# A minibinder against a bacterial SH3 domain-containing protein

The target was an SH3 domain-containing protein from Comamonadaceae, and the sequence used may represent a single domain of it. Nothing here was measured, and every structure and effect on binding is a computed prediction.

Target sequence: MVSVARPEINMRAGAGTQHPTLWSLSQGYPLQVTGRSGSWLKVRDFENDTGWVYRPLVNTTPHHIVKSKVANIRSAPSTRSRVLGKAERGEVLRTLDRRADWVKVQQEGGLRGWVSKPLLWGW

Starting minibinder, 85 residues: KKLSKEEQQELAKELKKLFEDNKADIPPTSKLGSLFKLIINILEGKSSQSLSQLSELEKESFKSFVDKLPDEEREVFQKIVEAMQ

Predicted complex (target, then binder):
Amino acid sequence: MVSVARPEINMRAGAGTQHPTLWSLSQGYPLQVTGRSGSWLKVRDFENDTGWVYRPLVNTTPHHIVKSKVANIRSAPSTRSRVLGKAERGEVLRTLDRRADWVKVQQEGGLRGWVSKPLLWGW
Amino acid sequence: KKLSKEEQQELAKELKKLFEDNKADIPPTSKLGSLFKLIINILEGKSSQSLSQLSELEKESFKSFVDKLPDEEREVFQKIVEAMQ
């Protein structure tokens, strides 16, 4: 797993800047590494889109992406705890901690809380 | 299918408003969010890229979103879709 380390990067159709961009990806966007060619990583995202990213533009800072339509961000790792906010499908969340079935996350606006792990894709 | 500079500036303003009003469907950190930001930059002349140089995946994604809009809004943003061709 890697995540985007710059504000925006290109996911390209091939390993090199001569290859066209398929998607622009924002900082923190999580990617599974499936291969390597020189300084380029072959990657796959939560929707099974594949492409190539330049390795220096990614790092191993843990992130998750919401794969469900919506996810509650809760005060504790329990379905009985208070809902502090919501995250939408395709929203990237920084990973702060993990427990058996829960992930502690930080939303871009600074909100911190727990999300049920099956609603997320990433680390 | 060519847009004047004035049309581009007006469409950029309209698209910014659409993006801001639809954060639940277009999270800023999502692929669609990144695409909206890129299109706005192109329309404002802040990118060396043109609308026709977007990938087919990007063009289809934007078109799919525009197709779901109410008729009046859809016609406004259809101009951007046509400029991608």

The target's site lay mostly on strands. It included hydrophobic Leu22, Trp23, Leu25 and Tyr29, polar Ser24 and Ser26, acidic Glu8, Asp45, Glu47 and Asp49, and the stretch from Glu88 to Val92. The binder faced it with helices 2 and 3 and the loop preceding each.

Each trial made two swaps in the template, the best design up to that point. Swapped residues always belong to the binder.

## Helix 2 and the loop before it

Trial 1 swapped Lys31 to Gly and Ser34 to Val. By the model's reckoning, this variant was a far weaker binder than the template. Lys31 had rested against the target's Trp23, Leu25 and Tyr29 and formed salt bridges with Asp45, Glu47 and Asp49, while Ser34 had touched Ser24 and hydrogen-bonded to Glu8. Neither replacement held a steady contact, and the binder docked differently. Lysine's greasy stem and charged tip seem well suited to this mixed pocket.

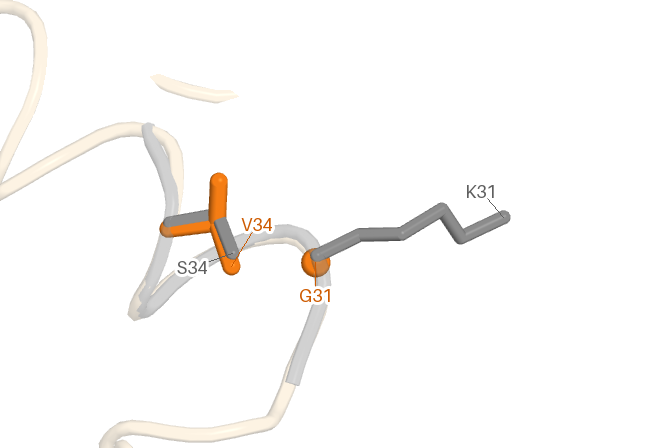
Lys31 to Gly and Ser34 to Val, with the old binder laid onto the new pose; close-ups show old side chains gray, new ones orange and target residues blue, though none is near enough here. Dashes in these pictures mark polar contacts in a single prediction; some don't hold up in repeat predictions, and the text doesn't count them.

Trial 2 swapped Thr29 to Asn and Ile42 to Phe. The binder bearing them was predicted to engage the target far less tightly. Asn29 still touched the target's Ser26 and Val92 but lacked threonine's hydrogen bonds to them. The binder's Ser34 gained a bond to Ser26, while Lys37 lost its salt bridge with the target's Glu8. Position 42 had no steady contact either way, though an effect on the fold remains possible.

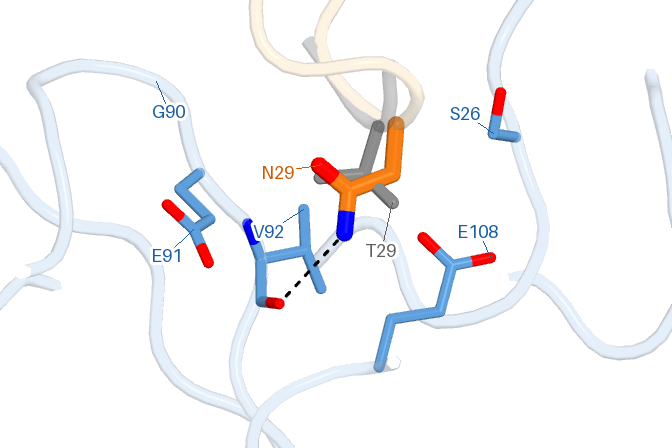
Thr29 to Asn beside the target's Ser26 and Val92.

## Helix 3 and the loop before helix 2

For trial 3, Pro27 to Asp with Leu57 to Trp, predicted binding was much lower. Pro27 had lain against the target's Glu91, and Leu57 against Leu22 and Trp23. The variant could not be placed reliably, so charge repulsion near Glu91 and crowding by tryptophan are only conjectures.

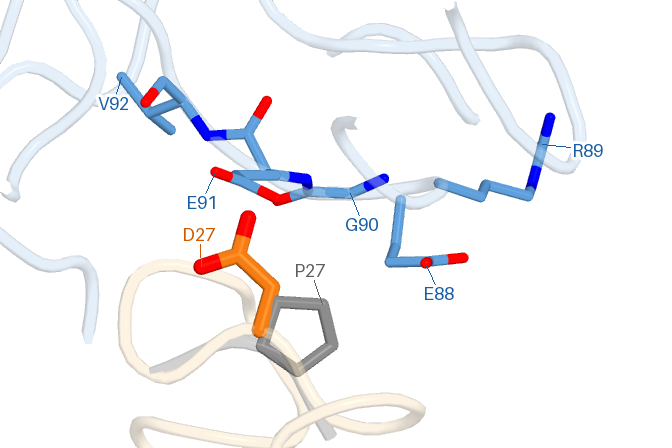
Pro27 to Asp near the target's Glu88 and Glu91, with the variant laid onto the earlier pose.

Trial 4 swapped Lys37 to Arg and Leu57 to Pro, and the computed effect on binding was favorable. Arg37 preserved the salt bridge with the target's Glu8, and Pro57 kept touching Trp23 but left Leu22. Arginine can grip a carboxylate well, and proline often suits the start of a helix, but the contacts did not explain the gain. Both swaps entered the template.

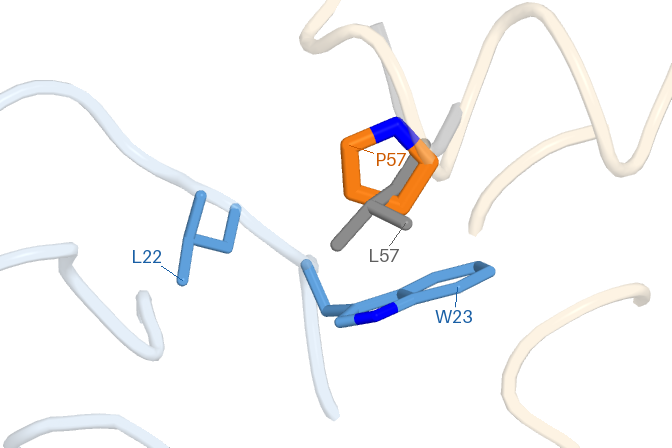
Leu57 to Pro beside the target's Leu22 and Trp23.

Trial 5 swapped Pro27 to Ser and Glu58 to Gly, leaving the template much the better predicted binder. No dependable pose emerged. The swaps removed the proline ring from the target's Glu91 and the side chain covering Leu22 and Trp23, and both may have loosened the backbone.

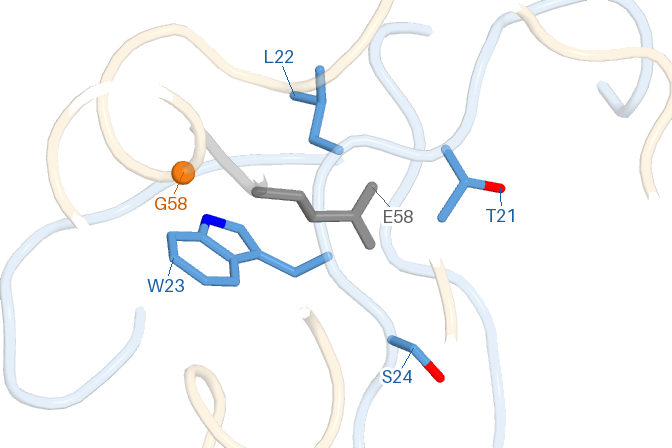
Glu58 to Gly beside the target's Leu22 and Trp23.

Trial 6 swapped Thr29 to Ser and Glu58 to Met. The model judged this variant a stronger binder than the template. Ser29 kept the hydrogen bonds, from its own backbone to the target's Ser26 and to the backbone of Val92, shedding only threonine's contact with Glu108. Met58 covered Leu22 and Trp23 as glutamate had, and an uncharged side chain plausibly suits them better. Both swaps were carried forward, their separate contributions unknown.

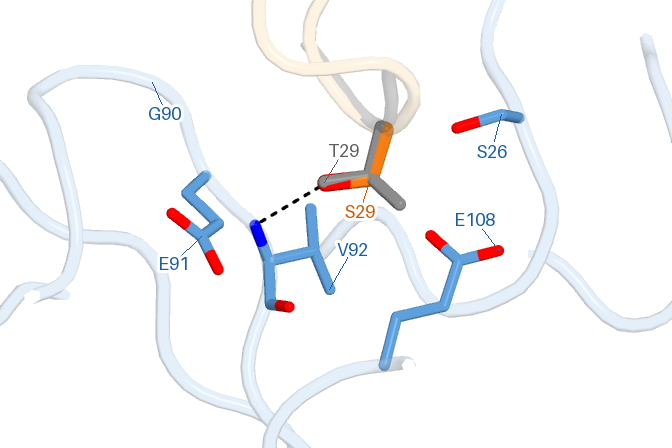
Thr29 to Ser beside the target's Ser26, Val92 and Glu108.

## Helix 2 and the margins of the interface

In trial 7, the binder bearing Asp25 to Leu and Ser34 to Ala was predicted to engage the target about as tightly as the template. Position 25 stayed out of steady contact. Ala34 still touched the target's Ser24 but gave up serine's hydrogen bonds to Glu8 and the Ser24 backbone. The bond to the target's Ser26 passed from the binder's Ser29 to Arg37, perhaps compensating in part. The template was retained.

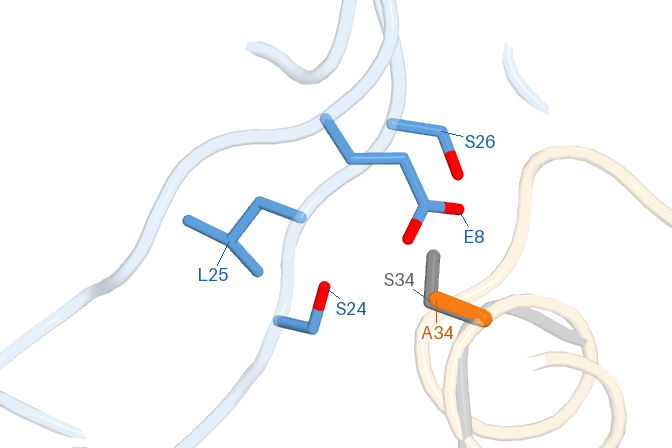
Ser34 to Ala beside the target's Glu8 and Ser24.

For trial 8, Leu18 to Phe with Asp25 to Leu, computed binding held roughly steady. Neither position 18, in helix 1, nor position 25 had a lasting contact before or after, which fits the result. Neither swap was kept.

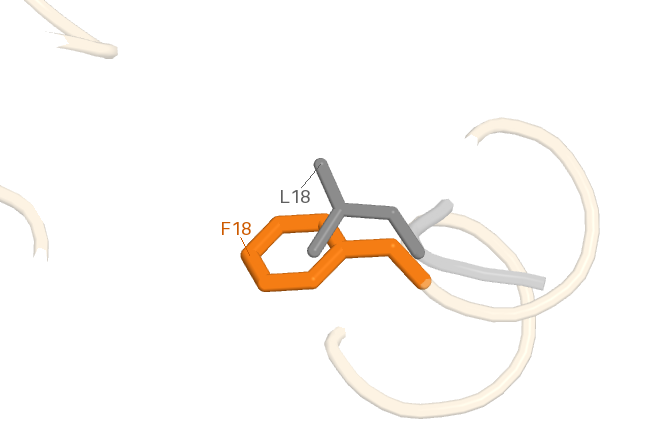
Leu18 to Phe, with no target residue near enough to draw.

Trial 9 swapped Ala24 to Lys and Ser55 to Thr, with a strongly unfavorable predicted effect on binding. Lys24 touched the target's Glu88, as alanine had, without forming a salt bridge. Thr55 kept serine's packing and hydrogen bond to the Leu22 backbone. The binder's Met58 slipped off Leu22, but this hardly explains so large a drop.

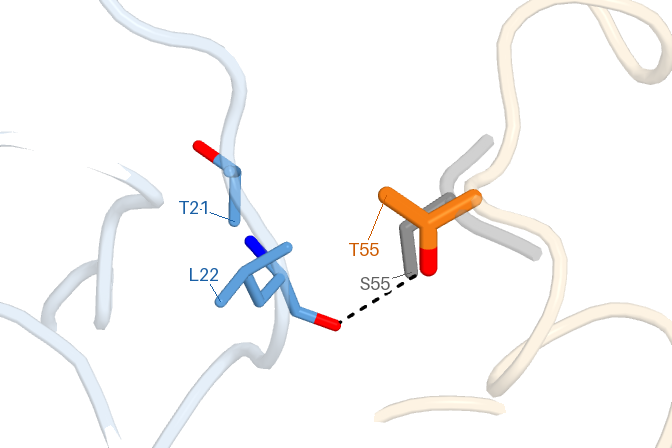
Ser55 to Thr beside the target's Thr21 and Leu22.

## The acidic pocket and the strand around Gly90

Trial 10 swapped Lys31 to His and Met58 to Leu, after which the template remained by far the better modelled binder. The variant found no convincing pose. Histidine, shorter than lysine and mostly uncharged, probably could not satisfy the target's Asp45, Glu47 and Asp49, although branched leucine may also have fitted poorly against Leu22 and Trp23.

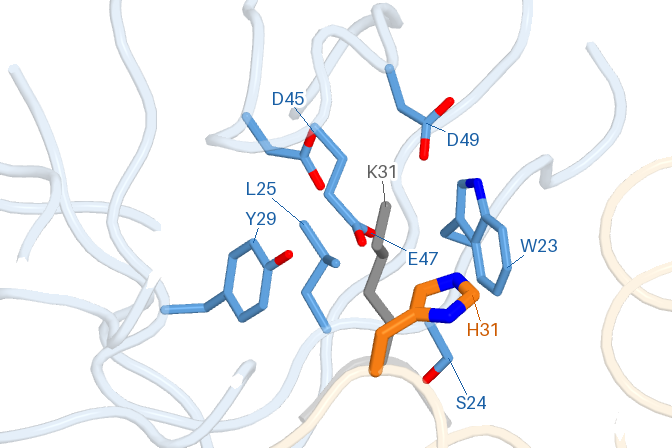
Lys31 to His near the target's Trp23, Asp45, Glu47 and Asp49, with the variant laid onto the earlier pose.

Trial 11 swapped Pro27 to Tyr and Ser30 to Asn. By the model's estimate, this was a far weaker binder, and its placement was uncertain. Pro27 had met the target's Glu91, and Ser30 had sat against Gly90. Packing against glycine means approaching the backbone closely, which may leave little room for a larger residue.

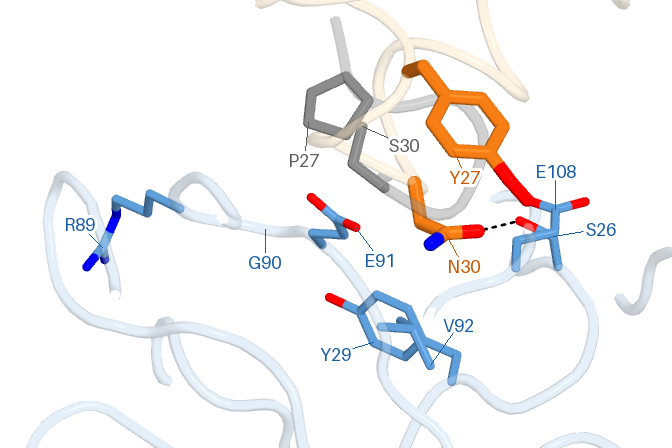
Pro27 to Tyr and Ser30 to Asn beside the target's Gly90 and Glu91.

In trial 12, the binder bearing Pro28 to Val and Ser30 to Glu was expected to hold the target far less tightly. Again there was no reliable pose. Pro28 had only grazed the target's Ser26 and Glu108, so suspicion falls more on putting a larger, acidic residue against Gly90, near Glu88 and Glu91.

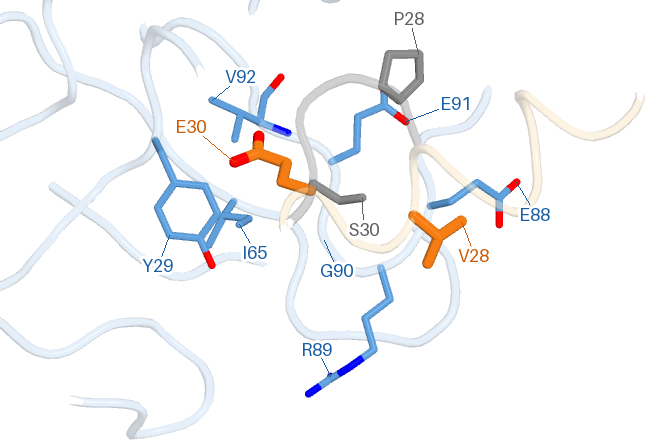
Pro28 to Val and Ser30 to Glu near the target's Glu88, Gly90 and Glu91, with the variant laid onto the earlier pose.

## The helices over Glu8 and Trp23

For trial 13, Arg37 to Leu with Ser61 to Asn, modelled binding was much lower. Leu37 lost the salt bridge to the target's Glu8, and the binder's Ser34 lost its hydrogen bonds to Glu8 and Ser24. Asn61 stayed on Trp23 and bonded to the Leu22 backbone, while the binder's Ser55 switched its bond to Thr21 and Pro57 reached Leu22. These gains apparently could not offset the losses around Glu8.

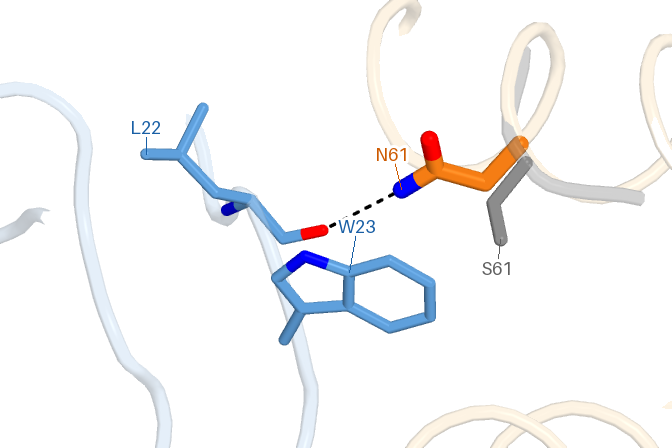
Ser61 to Asn beside the target's Leu22 and Trp23, with the old binder laid onto the new pose.

Trial 14 swapped Lys31 to Leu and Pro57 to Gly, and the predicted effect was sharply unfavorable. The binder adopted another pose, with neither residue in steady contact. Leucine offered the target's pocket hydrophobic surface but no charge, and glycine removed the ring that had met Trp23.

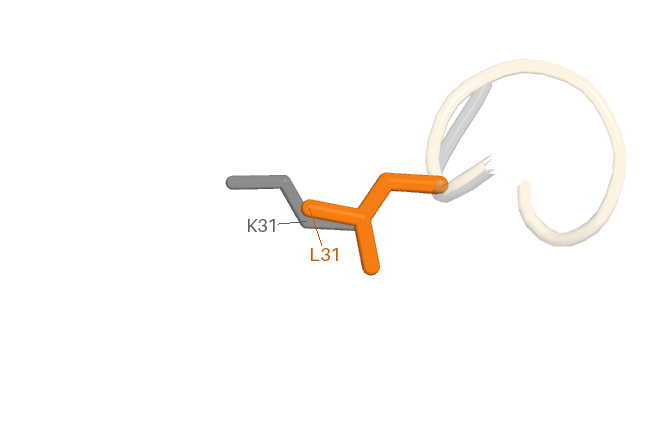
Lys31 to Leu, with the old binder laid onto the new pose and no target residue near enough to draw.

Trial 15 swapped Ser34 to Val and Met58 back to Glu, leaving the template the better predicted binder. Val34 touched the target's Ser24 and Ser26 without serine's hydrogen bonds, and the binder's Arg37 lost its salt bridge with Glu8. At the target's Glu88, the binder's Pro27 replaced Ala24, and Asp25 brought a like charge close. Glu58 still covered Leu22 and Trp23, though presumably less comfortably than methionine.

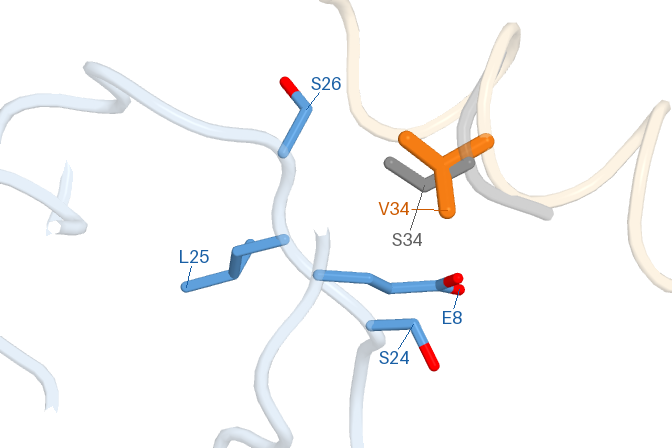
Ser34 to Val beside the target's Glu8, Ser24 and Ser26.

Trial 16 swapped Lys31 to Arg and Arg37 to Asn. The model made this variant a far weaker binder. Arg31 occupied the target's pocket and paired with Asp45 and Asp49, but merely touched Glu47. Asn37 lost Glu8, and the binder's Ser34 again lost its hydrogen bonds. The echo of trial 13 suggests that a long, positive residue at 37 supports this whole region.

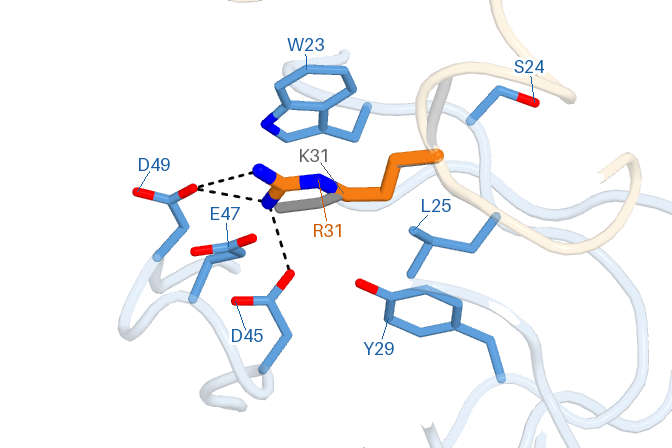
Lys31 to Arg among the target's Trp23, Tyr29, Asp45, Glu47 and Asp49.

## Helix 2 against Ser24 and Glu8

In trial 17, the binder bearing Ser34 to Leu and Asp67 to Ser was computed to engage the target less tightly. Leu34 spread over the target's Ser24, Leu25 and Ser26 but formed no hydrogen bonds, while position 67 stayed clear of the interface. The binder's Pro27 reached Glu88, and Pro57 replaced Met58 on Leu22, suggesting that the extra bulk nudged the binder.

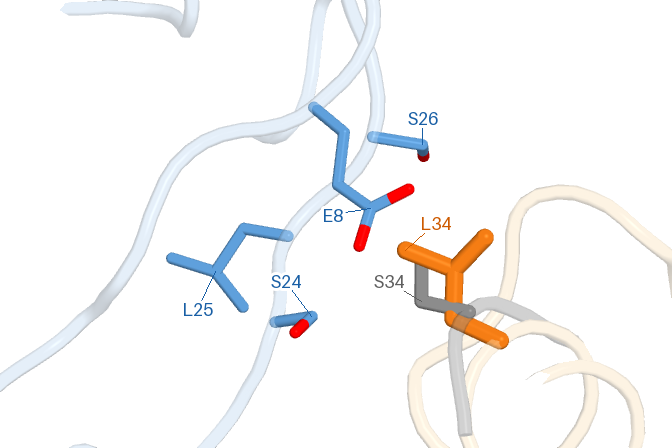
Ser34 to Leu beside the target's Ser24, Leu25 and Ser26.

For trial 18, Pro28 to Val with Ser34 to Asn, predicted binding was lower. Val28 only brushed the target's Ser26. Asn34 kept the bond to the Ser24 backbone but traded Glu8 for Ser26, and the binder's Pro57 again replaced Met58 on Leu22. Since alanine was tolerated, size may matter more than polarity at 34.

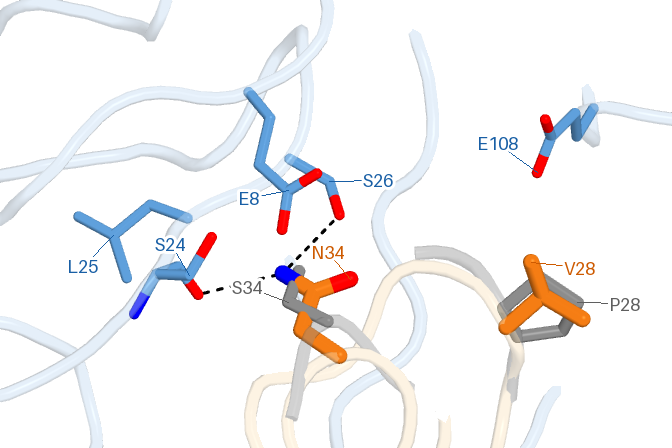
Pro28 to Val and Ser34 to Asn beside the target's Glu8, Ser24 and Ser26.

Trial 19 swapped Arg37 back to Lys and Ser61 to Glu, with an unfavorable computed effect on binding. Lys37 kept the salt bridge to the target's Glu8, and Glu61 still touched Trp23, but the binder's Ser34 lost its bond to the Ser24 backbone. Arginine may position helix 2 better, or glutamate may sit poorly beside tryptophan.

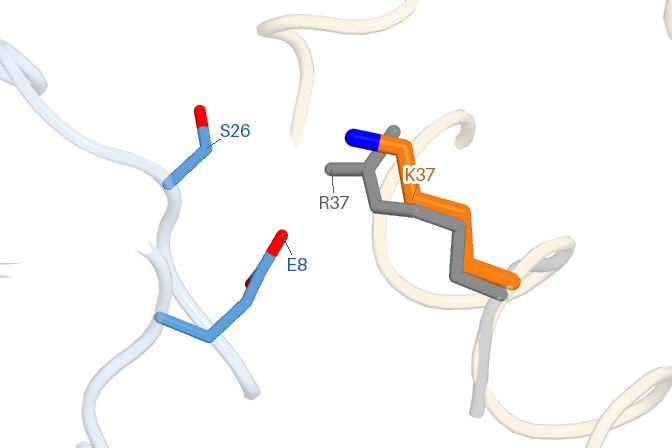
Arg37 to Lys beside the target's Glu8 and Ser26.

## The complete interface

The best design came from trial 6 and carried Thr29 to Ser, Lys37 to Arg, Leu57 to Pro and Glu58 to Met. It was predicted to bind far better than the start, with a confidently modelled interface.

Final sequence: KKLSKEEQQELAKELKKLFEDNKADIPPSSKLGSLFRLIINILEGKSSQSLSQLSEPMKESFKSFVDKLPDEEREVFQKIVEAMQ

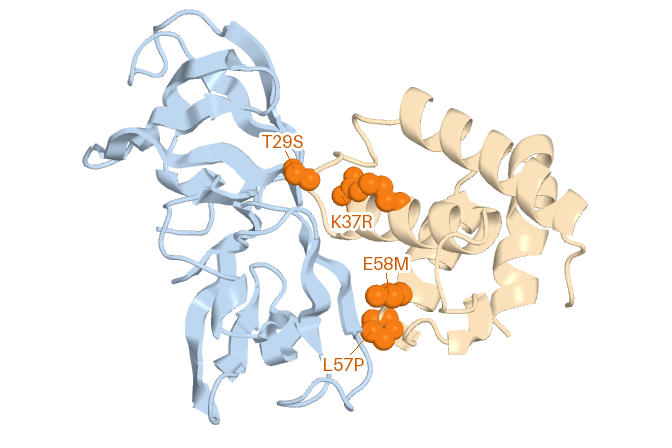
The final complex, with the target pale blue, the binder pale orange and side chains that differ from the start as orange spheres.

Because swaps came in pairs, preferences at single positions are inferences. The predictions favored two positive anchors on the binder's helix 2: lysine at 31, reaching past the target's Trp23, Leu25 and Tyr29 to Asp45, Glu47 and Asp49, and arginine, or perhaps lysine, at 37 against Glu8. Between them, position 34 suited a small residue, serine or alanine.

In the preceding loop, the predictions favored proline at 27 against the target's Glu91, a small hydroxyl residue at 29 bonding to Ser26 and Val92, and serine at 30 against Gly90. Over the target's Leu22 and Trp23, they favored uncharged cover from Pro57 and Met58, flanked by Ser55 and Ser61. They weighed against removing either positive anchor, enlarging positions 30 or 34, replacing Pro27, and putting glycine at 57 or 58.